Side-chain swaps in a nanobody against a Bacillota transcriptional repressor

Target, a transcriptional repressor from Bacillota (possibly one domain of it): MDTDNLKNMLIEADIRPTFQRLKILEYLNLNHTHPTVDEIYINLCPIIPTLSKTTVYNTLKSFVKANIVDEIKIENTEIRYDIITEPHGHFKCKKCGTIYNFHFPYNLVDSEDLKDFEIDSKNIYLSGTCPKCQDADI

Starting nanobody, numbered sequentially along the chain: EVQLVESGGRLVRTGGSLRLSCAASGSISSIWFMGWFRQAPGKEREVVALIFHTEGDTWHADFVKGRFTISRDNAKNTVYLQMNSLKPEDTAVYYCAANLVNSIKYYWGQGTQVTVSS

A model of the two together, with the target as the first chain:
């Protein structure tokens, strides 16, 4: 996704696309590492001298509220963030801690318990043992 | 990995002009942005100007706005800083930097000295 598309995402969500906000979103768009607030701050503070961890946190919360960014909270670990470009899931390996992305069909999770509900978003979070860690056990 | 080599720093008189160059080599296709930072004696390093790979968008610090211009020659993988109307306050070591996609590391050049005499 290019910079003009990212700027338009913010405008359509009624978020003024300041330099700080745009660079945080660009960071997430270009870096698929599922970063924390601290990781985003450390990478951007050299080019945004007035940036604070509080500013990064508040920016990410506004992006989450606007459905531009997902909060990734698996178990009681520190919250990580990912830009929303299409529906996808996250798998955390309990042995190595690696978080893997995967795609799923939008209709994968449906329930009669949610009949007549309007569903605004679907998120899948899994935990278990990745193939790399399974191979190391045998 | 990216290697950055700066050149062009020298002594100039107040009001003069100077052009700094930064040649990039290595994994240059992964560059998100490049830029110039400076550090005067006893001061913290500060960002001067940035150029972003995604469309060549540029950013300049307020203290150099209208005097310095960052640009890029994609064929030579080189970023320039055109410095006009130089002041003694611009005296510093100027560092070229690059930040890469899927990396949290900054790559730095060795620095080039700019001295502006009155």
């Amino acid at each position: 996704m290019d910079t003009d598309n990212l700027k338009n995402m913010l405008i359509e969500a009624d978020i003024r696309p300041t330099f700080q906000r745009l660079k945080i979103l660009e960071y997430l768009n270009l870096n698929h590492t599922h970063p924390t607030v601290d990781e985003i701050y450390i990478n951007l503070c050299p080019i945004i001298p007035t940036l604070s961890k509080t500013t990064v946190y508040n920016t990410l919360k506004s992006f989450v509220k606007a459905n531009i960014v997902d909060e990734i909270k698996i178990e009681n670990t520190e919250i990580r963030y990912d830009i929303i470009t299409e529906p996808h899931g996250h798998f955390k390996c309990k042995k190595c801690g690696t978080i893997y992305n995967f795609h799923f069909p939008y209709n994968l999770v449906d329930s009669e318990d949610l009949k007549d509900f309007e569903i605004d978003s679907k998120n899948i979070y899994l935990s278990g043992t990745c193939p790399k860690c399974q191979d190391a056990d045998i | 990995e990216v290697q950055l080599v700066e050149s062009g720093g020298r002594l100039v008189r107040t009001g003069g002009s100077l052009r700094l160059s930064c040649a990039a080599s290595g994994s240059i296709s992964s560059i998100w942005f490049m830029g110039w930072f400076r550090q005067a004696p006893g001061k913290e390093r500060e960002v001067v100007a940035l150029i972003f790979h995604t469309e060549g968008d540029t950013w300049h610090a307020d203290f150099v706005k209208g005097r310095f211009t960052i640009s890029r020659d994609n064929a030579k993988n080189t970023v320039y800083l055109q410095m006009n109307s130089l002041k003694p306050e611009d005296t510093a070591v100027y560092y070229c930097a690059a930040n890469l996609v899927n990396s949290i590391k900054y790559y730095w050049g060795q620095g080039t000295q700019v001295t502006v005499s009155s």

All structures and binding effects here are predicted by computation, not measured in a laboratory.

1. Scoring of F33R with N102L against the target places the pair far below the running best, the starting design, in predicted binding. Before the swaps, Phe33 in CDR1 rests against target Ile47, and Asn102 in CDR3 hydrogen-bonds to target Asn31 and His32. The variant has no reliable pose. A charge beside isoleucine and the loss of a polar amide are both plausible costs.

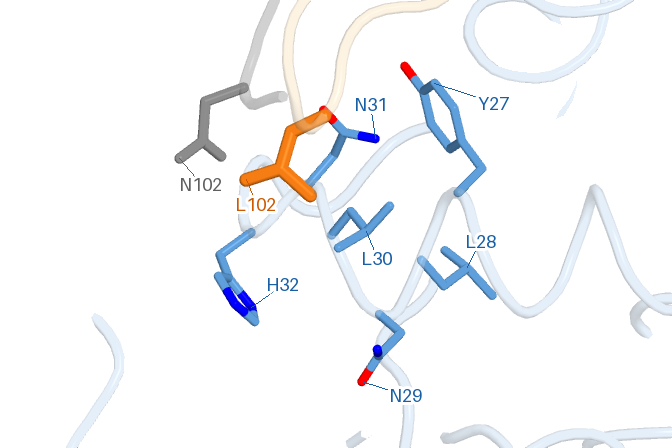
N102L, overlaid on the earlier pose, with the old side chain gray, the new one orange and target residues Tyr27 to His32 blue. Throughout, dashed lines are the polar contacts of just the one model drawn; the text goes by what most predictions agree on, which may be fewer bonds.

2. For the target, E55D is predicted to be favorable. Glu55 in CDR2 has no steady contact, whereas the shorter Asp55 lies against target Thr3, and binder Thr54 gains a hydrogen bond to target Glu26. The charge is unchanged, so length probably explains the better fit. The swap is carried forward.

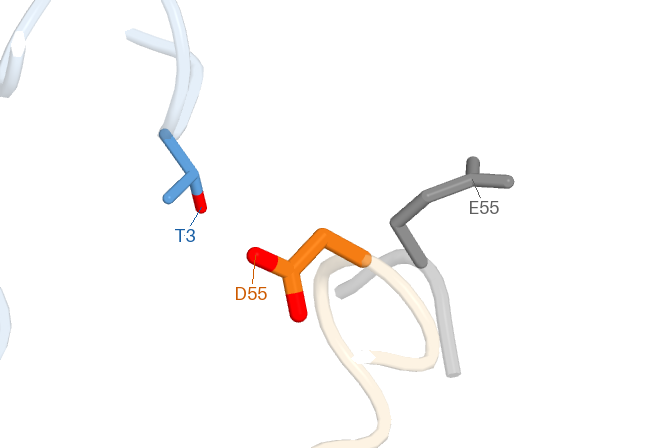
E55D with target Thr3.

3. Predicted affinity for the target after H53F and D57E is improved. In CDR2, position 53 makes no lasting contact either way. Asp57 also makes none, but Glu57 forms a salt bridge with target Lys23, while binder Ser103 loses a backbone hydrogen bond to target Asn43. Glutamate's extra reach may explain the gain, though neither swap is tested alone. Both join the running best.

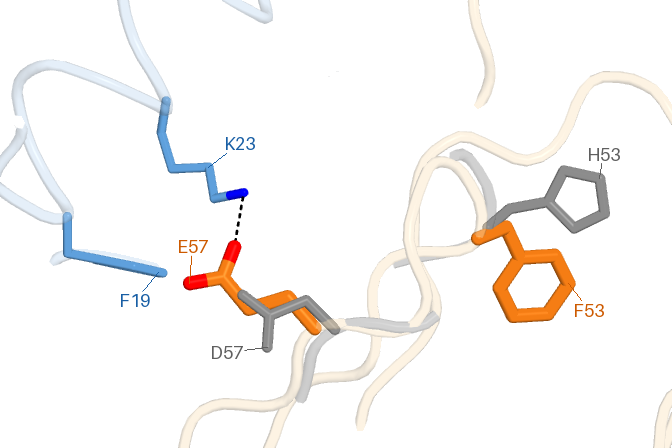
D57E and H53F with target Phe19 and Lys23.

4. W32L is expected, relative to the running best, to be highly detrimental to binding. Trp32 in CDR1 hydrogen-bonds to target Glu26 and nestles against that residue, Tyr27, Leu30 and Leu44. With leucine, the binder cannot be placed with confidence. The smaller side chain probably cannot cover this helical patch, and it has no hydrogen-bond donor.

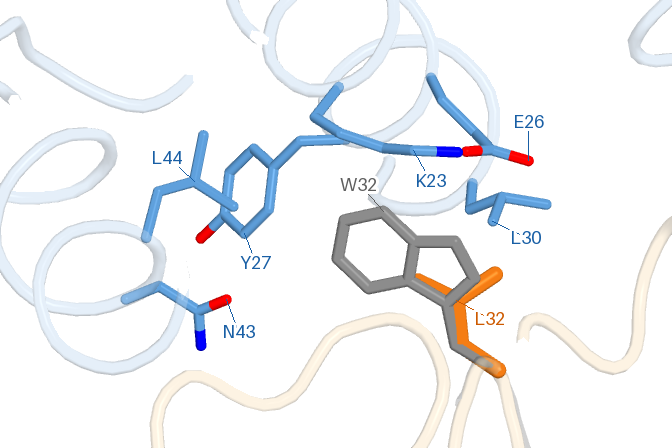
W32L, overlaid on the earlier pose, with target Glu26, Tyr27, Leu30 and Leu44.

5. The T54N and S103L variant, versus the running best, is predicted to bind much more weakly. Binder position 54 trades its hydrogen bond with target Glu26 for one with Thr3. In CDR3, the backbone of Ser103 bonds to target Asn31, which Leu103 only grazes. Leucine's bulk may shift the backbone, but either swap could be responsible.

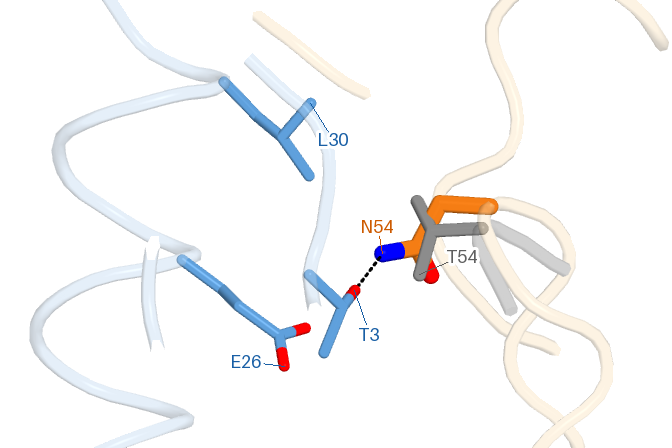
T54N with target Thr3, Glu26 and Leu30.

6. Scoring of F52V with E57L puts predicted binding far below the running best. In CDR2, Phe52 lies against target Phe19 and Lys23, and Glu57 pairs with that same lysine. No dependable pose emerges for the variant. Removing both the ring and the negative charge probably leaves this patch poorly matched.

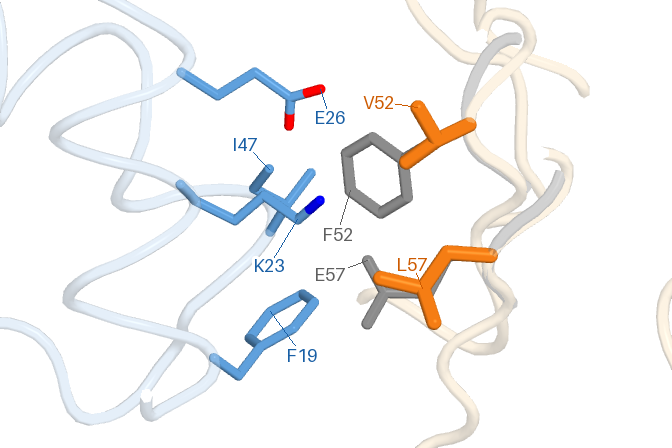
F52V and E57L, overlaid on the earlier pose, with target Phe19 and Lys23.

7. Against the target, V101Y with N102T is computed to be unfavorable. In CDR3, Tyr101 keeps valine's contact with target Leu30 and adds a backbone hydrogen bond to Asn31; binder Thr54 also meets Leu30. However, Thr102 loses asparagine's bonds to target Asn31 and His32, and binder Ser103 loses its bond to Asn31. The losses appear to outweigh the gains.

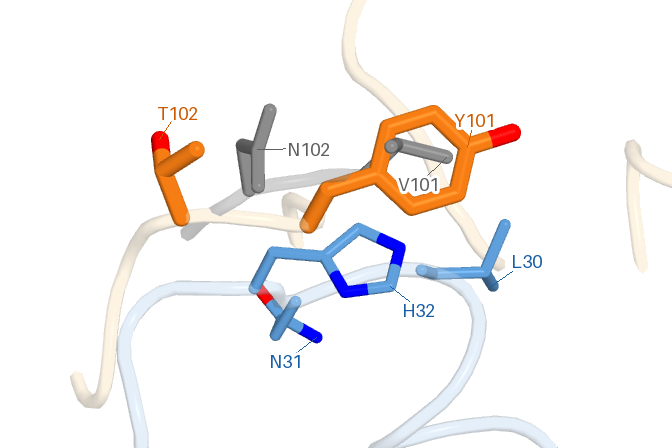
V101Y and N102T with target Leu30, Asn31 and His32.

8. Modelled affinity after D55E and N99D is greatly reduced. Beforehand, binder Asp55 contacts target Thr3, and Asn99 in CDR3 just brushes target Asn43. The variant's placement is uncertain. D55E reverses the gain of step 2, and a new charge at 99 may add a penalty, but these small contacts do not explain so large a drop.

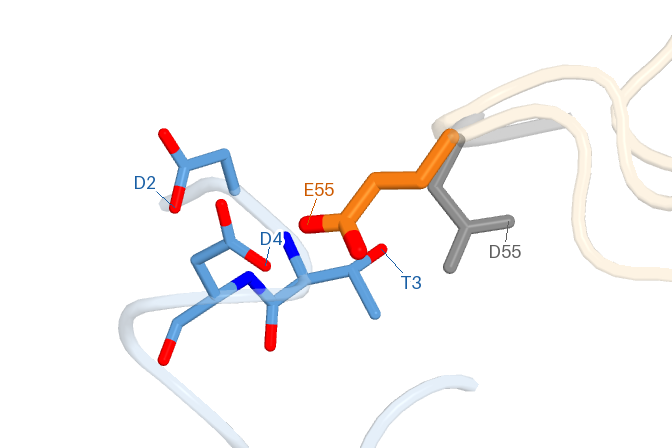
D55E, overlaid on the earlier pose, with target Asp2, Thr3 and Asp4.

9. V101I is expected to be roughly neutral for binding, relative to the running best. Both branched hydrophobic side chains sit against target Leu30, and binder Ile104 gains packing against target Asn43. The site seems to accept an extra carbon without rewarding it, so Val101 stays.

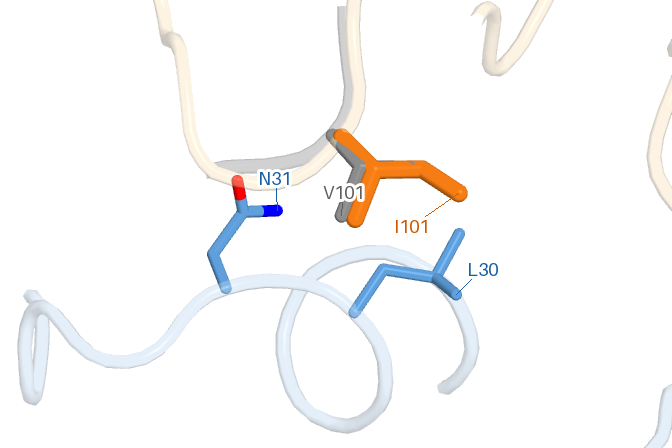
V101I with target Leu30 and Asn31.

10. The F52D and S103Y variant is predicted to bind far more weakly than the running best. It has no trustworthy pose, so only the old contacts guide us: binder Phe52 against target Phe19 and Lys23, and the Ser103 backbone bonded to target Asn31. Aspartate probably cannot replace the ring's nonpolar surface, even with a lysine nearby, and tyrosine may crowd CDR3.

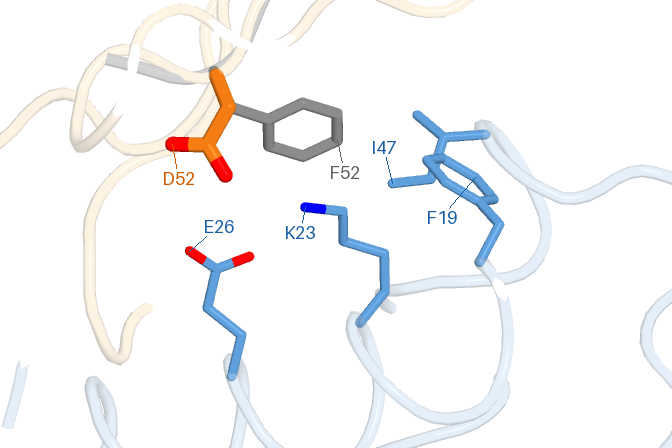
F52D, overlaid on the earlier pose, with target Phe19, Lys23, Glu26 and Ile47.

11. Scoring of I104N with K105G places predicted binding above the running best. In CDR3, Ile104 has a backbone hydrogen bond to target Asn43, whereas Asn104 has no steady contact. Position 105 only skims Asn43 before and after. The contacts do not explain the gain, though asparagine and glycine may allow a more comfortable loop shape. Both swaps are carried forward.

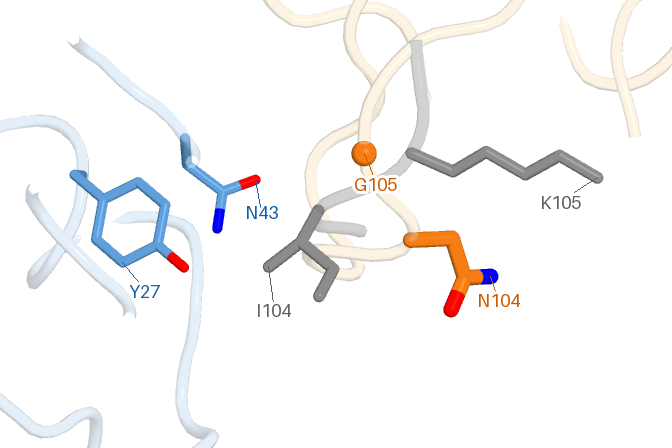
I104N and K105G with target Tyr27 and Asn43.

12. For the target, F33M with T54V is predicted to be strongly unfavorable. In the running best, Phe33 touches target Ile47, and Thr54 now rests on target Leu30. The variant cannot be positioned reliably. Methionine replaces a rigid ring with a flexible chain, and valine keeps threonine's shape without its hydroxyl; either loss could matter.

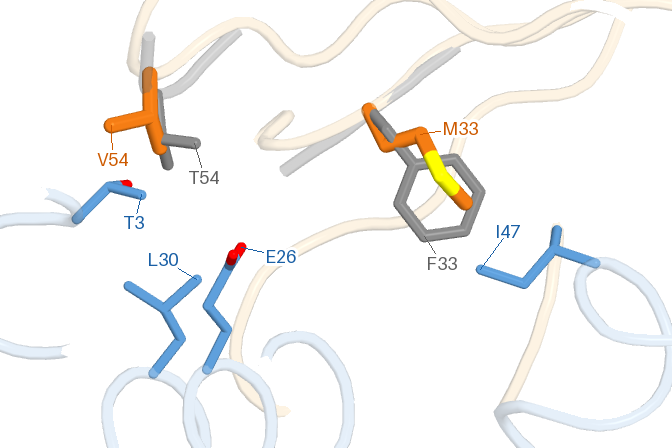
T54V and F33M, overlaid on the earlier pose, with target Thr3, Glu26, Leu30 and Ile47.

13. Computed affinity after Y106H is sharply reduced. Tyr106 in CDR3 hydrogen-bonds to the backbone of target Asn43 and lies against Asn43 and Pro46. With histidine, the pose is uncertain. Its smaller, more polar ring probably cannot supply the same reach and packing.

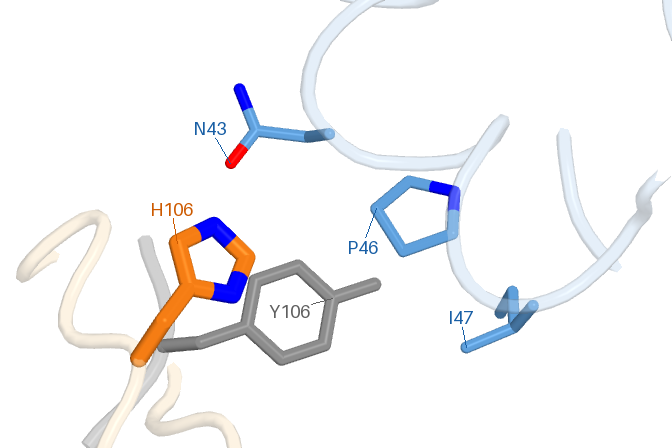
Y106H with target Asn43, Pro46 and Ile47.

14. W32L with F52E is expected to be very detrimental to binding, relative to the running best. Binder Trp32 covers target Glu26, Tyr27, Leu30 and Leu44, while Phe52 covers target Phe19 and Lys23. Without these rings, no convincing pose appears. W32L alone is already costly in step 4, so the share due to F52E is unknown.

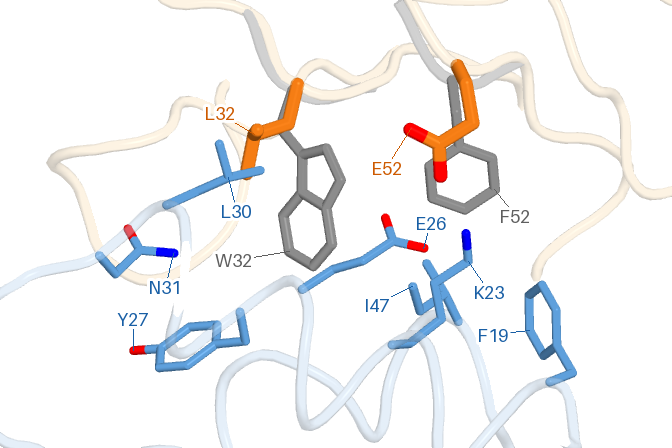
W32L and F52E, overlaid on the earlier pose, with target Phe19, Lys23, Glu26, Tyr27 and Leu30.

15. The D55Q and S103D variant, versus the running best, is predicted to bind more weakly. Binder Gln55 keeps the contact with target Thr3, but Asp103 loses serine's backbone bond to target Asn31 and hardly reaches it. A new hydrogen bond from binder Asn104 to target Tyr27 apparently does not compensate. The lost bond or either change in charge could be the cause.

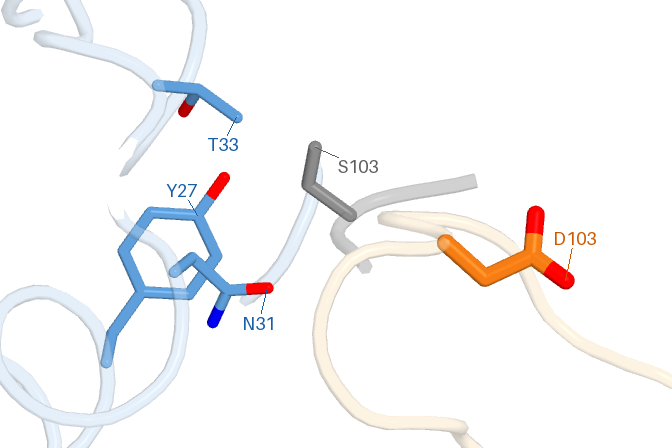
S103D with target Tyr27, Asn31 and Thr33.

The overall best is the design from step 11, which carries H53F, E55D, D57E, I104N and K105G. It ranks far above the start in predicted binding, and its interface is modelled with confidence.

Its sequence: EVQLVESGGRLVRTGGSLRLSCAASGSISSIWFMGWFRQAPGKEREVVALIFFTDGETWHADFVKGRFTISRDNAKNTVYLQMNSLKPEDTAVYYCAANLVNSNGYYWGQGTQVTVSS

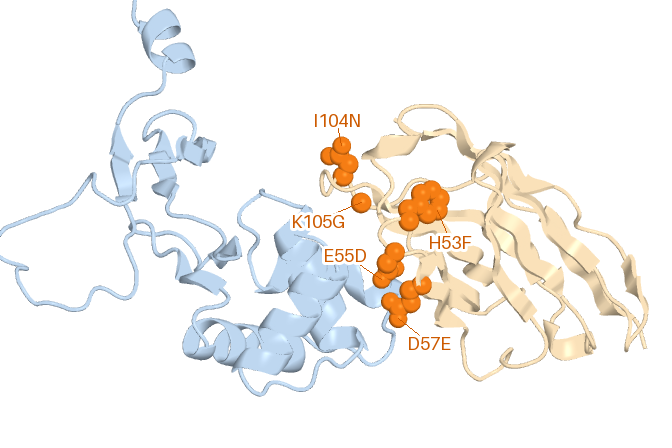
The whole final complex, with the target pale blue, the binder pale orange and side chains that differ from the start as orange spheres.

The predictions favor a binder that sets aromatic side chains against the target's helices. Single swaps support Trp32, at target Glu26, Tyr27, Leu30 and Leu44, and Tyr106, at target Asn43 and Pro46; each combines packing with a hydrogen bond. Phe33 at target Ile47 and Phe52 at target Phe19 and Lys23 have support only from paired swaps. Binder Phe37, Val47, Leu50 and Trp59 add nonpolar contacts but are untested.

Around this core, the predictions favor a short Asp55 beside target Thr3, a longer Glu57 reaching target Lys23, and valine or isoleucine at 101 against target Leu30. Asn104 and Gly105 are favored as a pair. On the weaker evidence of paired swaps, the binder does best keeping Thr54, Asn102 and a small Ser103, although Asn102 has no steady contact in the final model. Above all, the predictions argue against shrinking the aromatic side chains or replacing them with charged ones.